Researcher: The target is a bacterial Activator of Hsp90 ATPase homologue 1/2-like C-terminal domain-containing protein.

Target sequence: MKVELRPDFEVTDESCRAATGKTFAEWFDWIDSGEGGAGRRNVVNAIYDATGRGADVWWPTTIWVEYEAAKGIVKKDGLAEGYNICCTKTISAPVEIVYFALAGTAKEGNEYSDPEGNSGTWLRLRPGKDVRLQWRTAGIENETLMDCALADKGKGKTGVVLNHQRIQTRAEADGLRRAWGQFLDELKSGLED

Starting minibinder: GIITIKELAKLVKEKLGLDFSTEAIYEFLKRYFNFLDSDDDDDDVEDVLVSIELAKNMIEFFD

Here is the predicted structure of the unmutated complex.
Amino acid sequence: MKVELRPDFEVTDESCRAATGKTFAEWFDWIDSGEGGAGRRNVVNAIYDATGRGADVWWPTTIWVEYEAAKGIVKKDGLAEGYNICCTKTISAPVEIVYFALAGTAKEGNEYSDPEGNSGTWLRLRPGKDVRLQWRTAGIENETLMDCALADKGKGKTGVVLNHQRIQTRAEADGLRRAWGQFLDELKSGLED
Amino acid sequence: GIITIKELAKLVKEKLGLDFSTEAIYEFLKRYFNFLDSDDDDDDVEDVLVSIELAKNMIEFFD
């Protein structure tokens, strides 16, 4: 699985102004003025309203997250331990078939690796239910945690819910979200013929 | 675990006292939290699955 270590968007004052009409510094002054109210919920909604609700869905949240960072509040997308991503896919195949495509005959404690140099350890394996993989993205020192849960949706369909947490950078988080999204697209294609 | 959007809406109401529709929760997850829902055009929004971790993150976001 190829993980490109780049964020989805360039996060600069220039890109912020282009998308929202203000730089980060201008937004921070606006937040400090109290005009958007107080707290994440009120301020994020106020930024969204102020940008005509036609701004990129990502920018109101990003402005507040950058504001928290500027104030010394270490909170990455709402979790102190790091970034969290979630990818989902519905696959027209039974849960047992989808599980086998994910984990094969692997056992807890077995090592995982792929051709691109990503590596990990299978921490929990429950056939037809879920898997947990301790993960290391190629070229990255920190370990992260992937959980993939399977839901029997009936009618020969499986809901796949892939969650990846403890990711320390936005570049890795966005890269993993894109890579897992593509992985699930390919898994669906391969199992549905 | 896994939780449906319907279950998350109930949890948000119970924990935060906020009466959000399932559509509002879905749009919030997509717009504000790194949620990538694959296209399954046949699913109702209330039946969409999310991780329990993302659900907790949404609750913390409004706390």

Modeller: All structures and effects here are computed, not measured by experiment.

Researcher: The first candidate carries F20W, Y32R, N34G and F35L. Binder Phe20 has no steady contact; Tyr32 touches target Thr61, Asn34 target Asp77, Ile85 and Cys86, and Phe35 target Cys86 and Thr88. Would these mutations help or hurt the predicted interaction?

Modeller: Help, making this the running best. Arg32 forms a salt bridge with target Asp77 and hydrogen-bonds to Thr61 and Thr62, while Trp20 reaches target Val44, Asn45 and Val57. Gly34 and Leu35 keep only target Cys86. The added contacts probably outweigh those lost.

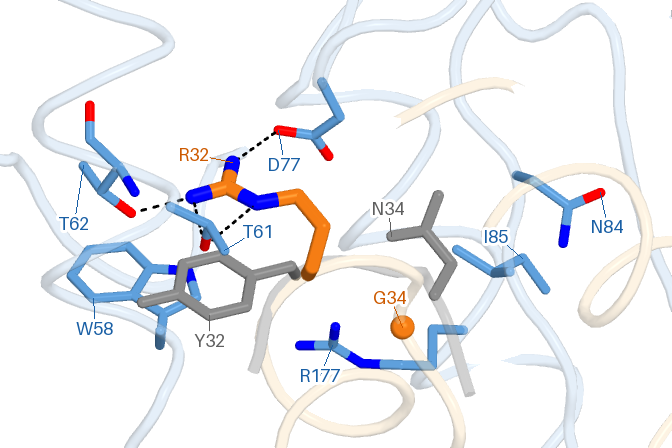
Y32R and N34G near target Thr61, Thr62, Asp77 and Ile85, with old side chains gray, new ones orange and target residues blue. In every panel, a dashed line is a polar contact in that particular model; the text goes by what most predictions agree on, which may be fewer bonds.

Researcher: Binder Arg31 pairs with target Asp56 and touches Trp58; Gly34 bonds backbone to backbone with target Cys86. Can R31I with G34I be regarded as beneficial?

Modeller: No, the pair is predicted to be detrimental. Ile31 keeps target Trp58 but loses the salt bridge, and Ile34 loses its backbone bond. Binder Leu36 loses one too, suggesting disturbed strand pairing.

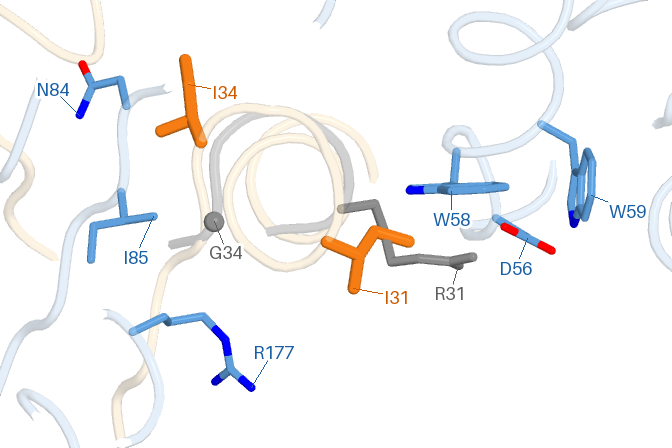
G34I and R31I near target Asp56, Trp58 and Ile85.

Researcher: Binder Glu27 touches target Ala55, Asp39 target Lys89 and Thr90, and Glu60 target Leu79 and Ala80. Could E27L, D39E and E60R cost some grip?

Modeller: No, the modelled grip stays about the same, so the running best stands. Arg60 gains a salt bridge with target Glu81, perhaps offsetting the contacts lost at binder positions 27 and 39.

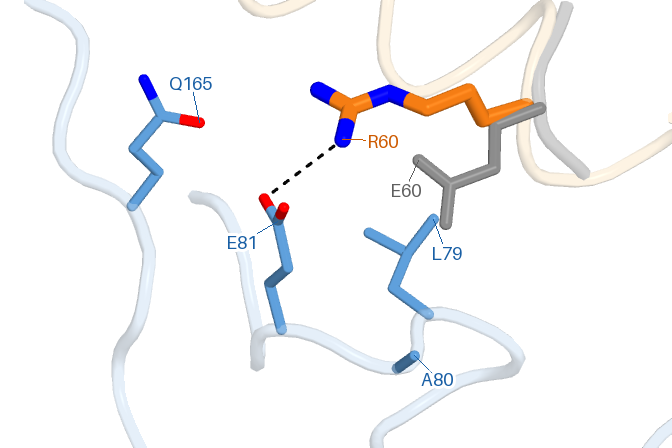
E60R near target Leu79, Ala80 and Glu81.

Researcher: Take E27A, R32Y and L35F, where the old residues touch target Ala55, the Thr61/Thr62/Asp77 patch and Cys86, respectively. Does this candidate bind less or more avidly than the running best?

Modeller: Less avidly, by prediction, so it is dropped. Phe35 regains target Thr88, but Tyr32 reduces the salt bridge with target Asp77 to a neutral hydrogen bond. That patch probably prefers a positive charge.

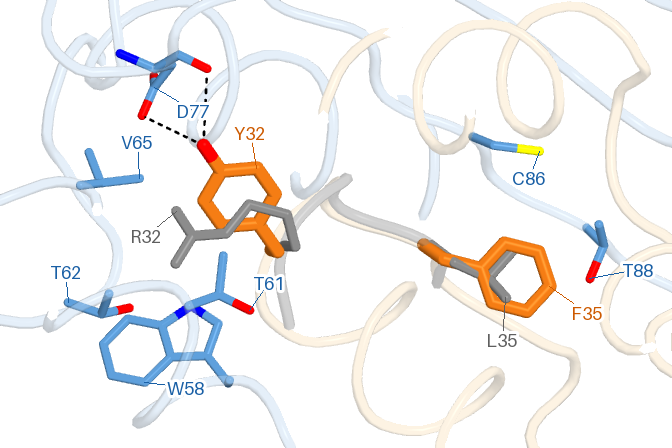
R32Y and L35F near target Thr61, Asp77, Cys86 and Thr88.

Researcher: Binder Asp19 grazes target Arg53, Phe33 rests on target Leu79, Asp37 hydrogen-bonds to target Thr88, and Leu54 covers target Cys86. Do D19N, F33Y, D37A and L54N do anything to binding?

Modeller: Yes, they weaken predicted binding. Tyr33 bonds to the backbone of target Cys86, but binder Gly34 stops doing so. Ala37 loses its hydrogen bond. Asn54 bonds to target Asn84, yet a polar group may be a poor cover for Cys86.

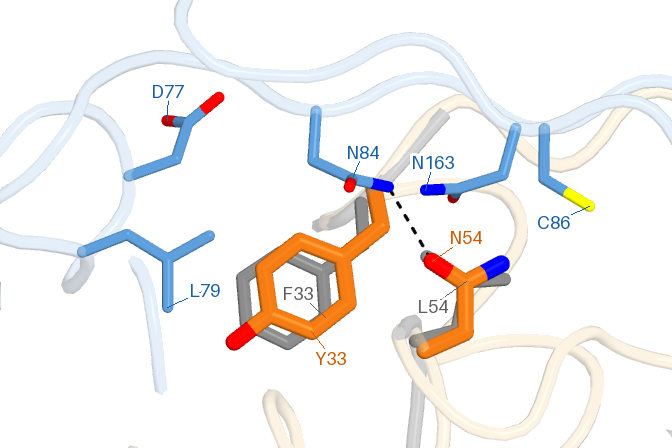
F33Y and L54N near target Leu79, Asn84 and Cys86.

Researcher: Would L36N, D37N, L54F and N57D help or hurt? Binder Leu36 pairs with the target's Cys86–Thr88 strand and touches Arg177. Asp37 contacts target Thr88, Leu54 target Cys86, and Asn57 target Leu79 and Asn84.

Modeller: Hurt, in the predictions. All four keep their contacts, Asn36 adds a bond to target Arg177's backbone, and Phe54 spreads over target Asn84 and Ile85. Binder Ser38 and Phe62 each lose a hydrogen bond, but the contacts offer no clear explanation.

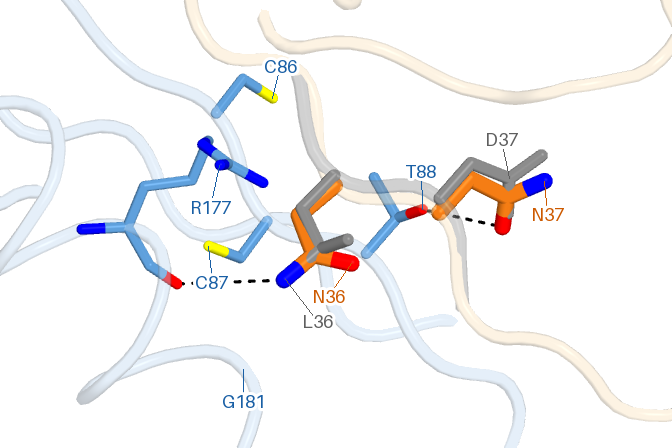
L36N and D37N near target Cys87, Thr88 and Arg177.

Researcher: Can R32F, L35I, E60L and F62E be considered beneficial? Binder Arg32 holds target Thr61, Thr62 and Asp77; Leu35 touches target Cys86, Glu60 target Leu79 and Ala80, and Phe62 target Arg41 and Val44.

Modeller: No, they are predicted to be highly detrimental. The binder shifts position. Phe32 nestles against target Arg40, Thr61, Val65 and Asp77 without arginine's polar bonds, and the other three largely disengage. Several anchors probably fail together.

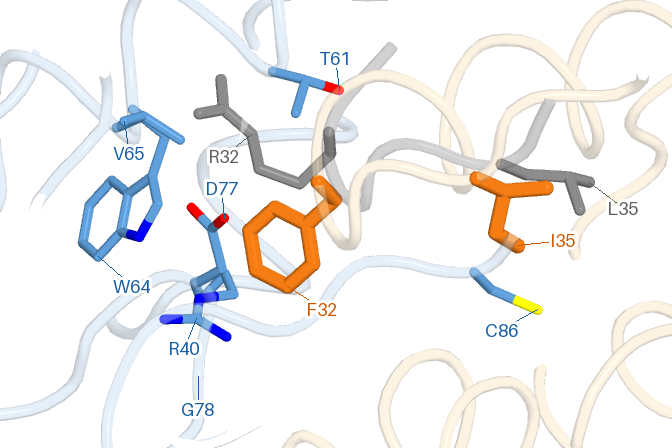
R32F and L35I near target Thr61, Val65, Asp77 and Cys86.

Researcher: Binder Leu16 contacts target Arg41, Glu27 target Ala55, and Leu35 target Cys86. Could L16I, E27D and L35F cost some grip?

Modeller: Yes, the computed grip loosens. Ile16 keeps its contacts and Phe35 adds target Thr88. Asp27 gains bonds to the target backbone but sits beside target Asp56, where like charges may repel. Binder Leu18 and Phe62 also lose contacts with target Arg41.

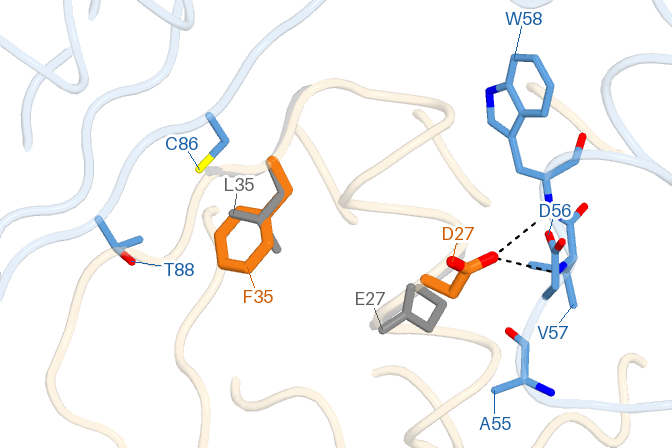
E27D and L35F near target Asp56, Val57, Cys86 and Thr88.

Researcher: Binder Ile2 touches target Ala149 and Val161, Ala24 skims target Tyr48, Ala55 and Val57, and Ser51 bonds to target Asn163. Phe61 lies among target Arg40, Thr61, Val65, Asp77 and Gly78. With I2V, A24M, S51I and F61D, is binding less or more avid?

Modeller: Far less avid, as predicted, and the binder cannot be placed reliably. I suspect Asp61, which swaps a well-packed ring for a negative charge near target Asp77, but any of the four could contribute.

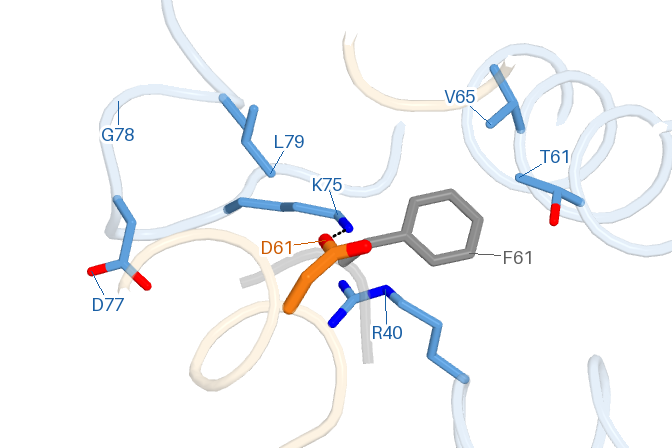
F61D near target Arg40, Thr61, Val65 and Asp77.

Researcher: Do G34E, D43N, E60D and F61N change binding at all? Binder Gly34 bonds to target Cys86, Asp43 has no steady partner, Glu60 touches target Leu79 and Ala80, and Phe61 fills the site by target Val65.

Modeller: Yes, they weaken it in the model. Glu34 gains salt bridges with target Arg170 and Arg177 but nears Asp8 and Asp174 and loses its backbone bond. Asp60 disengages, and Asn61 keeps only a backbone bond to target Arg40. Lost packing and pairing seem to outweigh the new bridges.

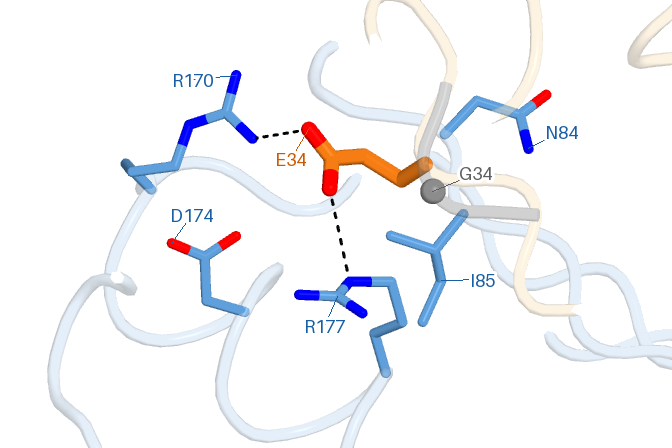
G34E near target Arg170, Asp174 and Arg177.

Researcher: Binder Leu36 pairs with target Cys86 and Thr88 and leans on Cys87 and Arg177; Leu54 covers target Cys86. Would L36E with L54F help or hurt?

Modeller: Help greatly, the predictions say, giving a new running best. Glu36 preserves the pairing and adds a salt bridge with target Arg177, while Phe54 covers target Asn84 through Cys86. Phe54 made those contacts in a losing candidate too, which hints at the salt bridge without isolating it.

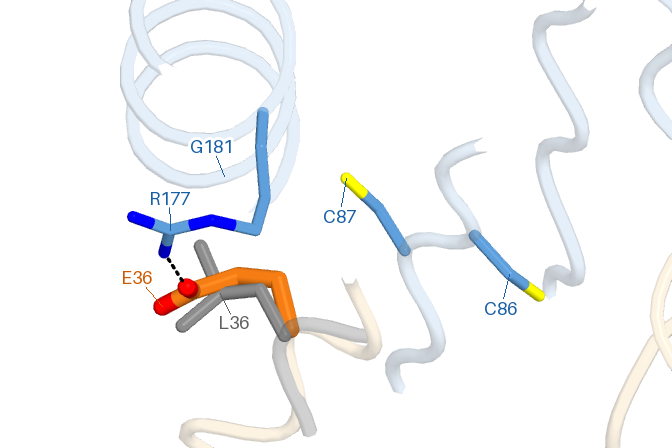
L36E near target Cys86, Cys87 and Arg177.

Researcher: Binder Phe28 touches target Val57 and Thr61, Arg31 target Asp56 and Trp58, Phe33 target Leu79, and Asp37 target Thr88. Are F28W, R31Y, F33I and D37E beneficial?

Modeller: No, they are expected to be very detrimental. Trp28 adds a bond to target Thr61, but Tyr31 gives up target Asp56, Ile33 leaves target Leu79, and Glu37 hardly reaches target Thr88. The lost salt bridge and aromatic packing are likely causes.

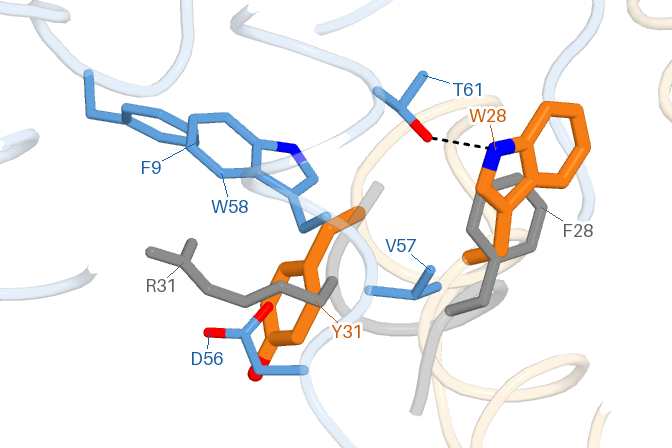
R31Y and F28W near target Asp56, Val57, Trp58 and Thr61.

Researcher: Could L16I, L35Q, E36D and F61T cost some grip? Binder Leu16 touches target Arg41, Leu35 target Cys86, Glu36 that same strand and target Arg177, and Phe61 the site by target Val65.

Modeller: Yes, the predicted grip loosens sharply. Ile16 holds, but Gln35 leaves target Cys86. The shorter Asp36 loses both backbone bonds and trades target Arg177 for Lys89, near the like-charged Asp185. Thr61 of the binder touches only target Gly78 and Leu79. Both strand and helix anchors appear compromised.

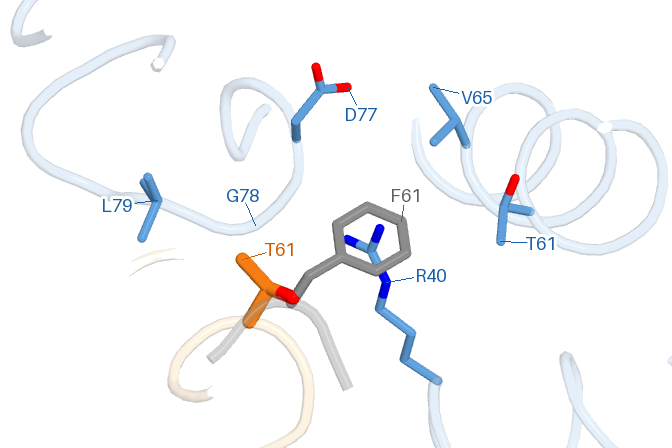
F61T near target Val65, Gly78 and Leu79.

Researcher: Binder Glu60 now rests on target Leu79, and Phe62 on target Thr61. Do E60L and F62T give less or more avid binding than the running best?

Modeller: Much less avid, in the model. Leu60 keeps target Leu79 and gains a backbone bond to Arg40, but binder Thr62 only brushes target Arg40 and Arg41. Losing the ring may unseat this helix, though the earlier loss of Phe62 also came with E60L.

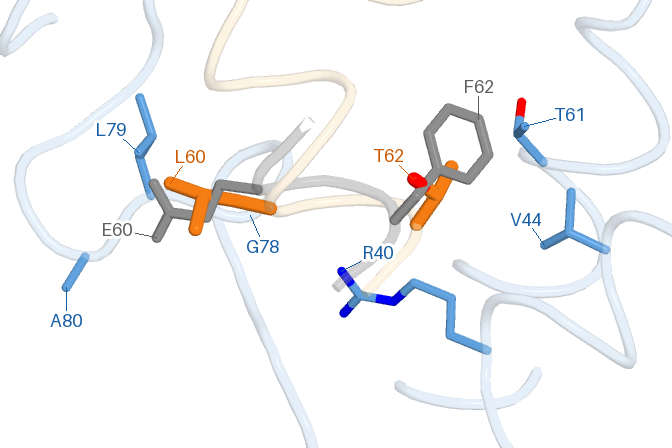
F62T and E60L near target Arg40, Thr61 and Leu79.

Researcher: Binder Glu27 grazes target Ala55, Asp37 touches target Thr88, and Glu53 skims target Asn84 and Asn163. Do E27K, D37E and E53R do anything?

Modeller: Not really; they are predicted to be neutral and are not kept. Lys27 and Glu37 have the same partners as before. Arg53 pairs with target Asp147 but approaches Arg132, so attraction and repulsion may cancel.

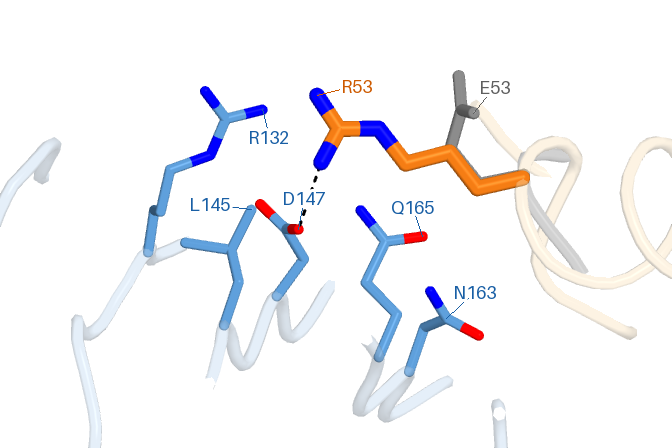
E53R near target Arg132 and Asp147.

Researcher: Binder Ser38 hydrogen-bonds to target Lys89 and Asp185, Val50 grazes target Cys86 and Val161, and Asp63 has no steady contact. Would S38T, V50I and D63Q help or hurt?

Modeller: Help, by prediction, so this becomes the running best. Thr38 keeps both bonds, adds a backbone bond to target Lys89, and packs against Gly181 and Asp185. With contacts at Ile50 and Gln63 unchanged, threonine's extra methyl is a plausible contributor.

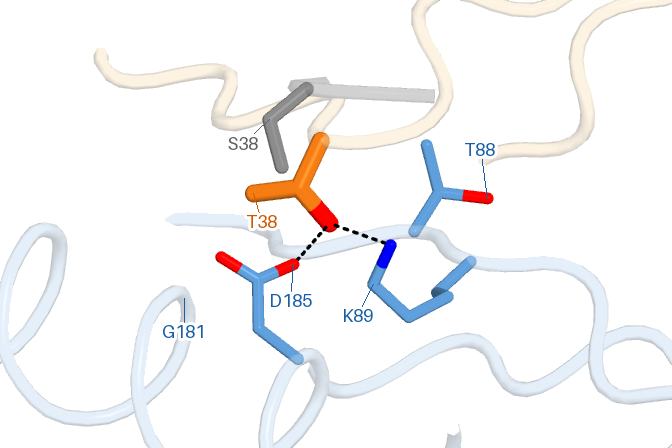
S38T near target Lys89, Gly181 and Asp185.

Researcher: Binder Glu36 holds the target's strand and Arg177, Asp37 touches target Thr88, and Asn57 contacts target Leu79 and Asn84. Can E36N, D37N and N57S be regarded as beneficial?

Modeller: No, the computed effect is strongly detrimental. Asn36 keeps the strand pairing but replaces the salt bridge with a bond to target Arg177's backbone. Asn37 gains a hydrogen bond to target Thr88, while Ser57 loses one to target Asn84. The missing charge at binder position 36 probably matters.

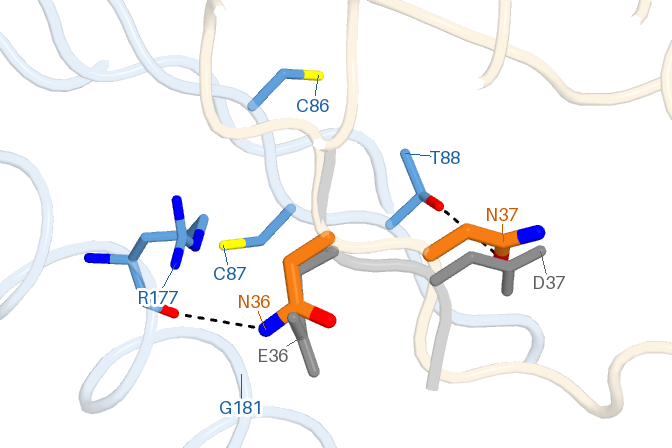
E36N and D37N near target Cys87, Thr88 and Arg177.

Researcher: Which design is best overall?

Modeller: The one combining F20W, Y32R, N34G, F35L, L36E, L54F, S38T, V50I and D63Q. It is predicted to bind far better than the start, with a confidently modelled interface.

Its sequence: GIITIKELAKLVKEKLGLDWSTEAIYEFLKRRFGLEDTDDDDDDVEDVLISIEFAKNMIEFFQ

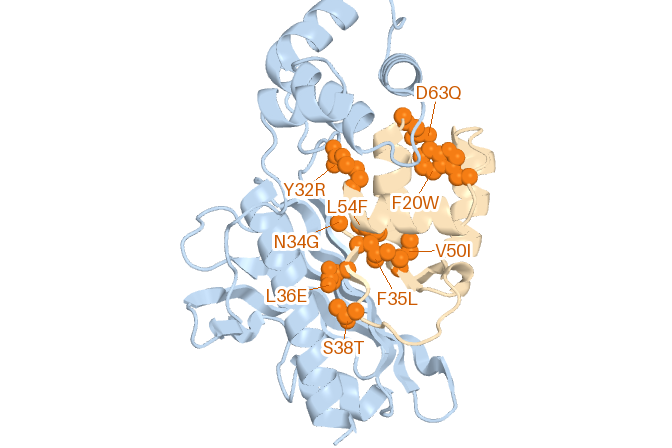
The final complex, target pale blue and binder pale orange, with side chains that differ from the start as orange spheres.

Researcher: What does this target want from a binder?

Modeller: Mutations came in groups, so individual roles are inferred. The predictions favor backbone pairing with target Cys86–Thr88 through binder Gly34 and Glu36, followed by a small hydroxyl-bearing Thr38 at target Lys89 and Asp185. They favor matched charges: binder Arg31, Arg32 and Glu36 against target Asp56, Asp77 and Arg177, respectively. Hydrophobic packing completes the interface, with binder Phe33 on target Leu79, Leu35 and Phe54 on target Cys86, and Phe61 and Phe62 around target Thr61.

They disfavor bulk at binder position 34, uncharged residues at 31 and 32, a shorter or neutral residue at 36, and small polar replacements for the rings at 61 and 62. New salt bridges seem to offer little when they sit beside like charges or cost backbone pairing.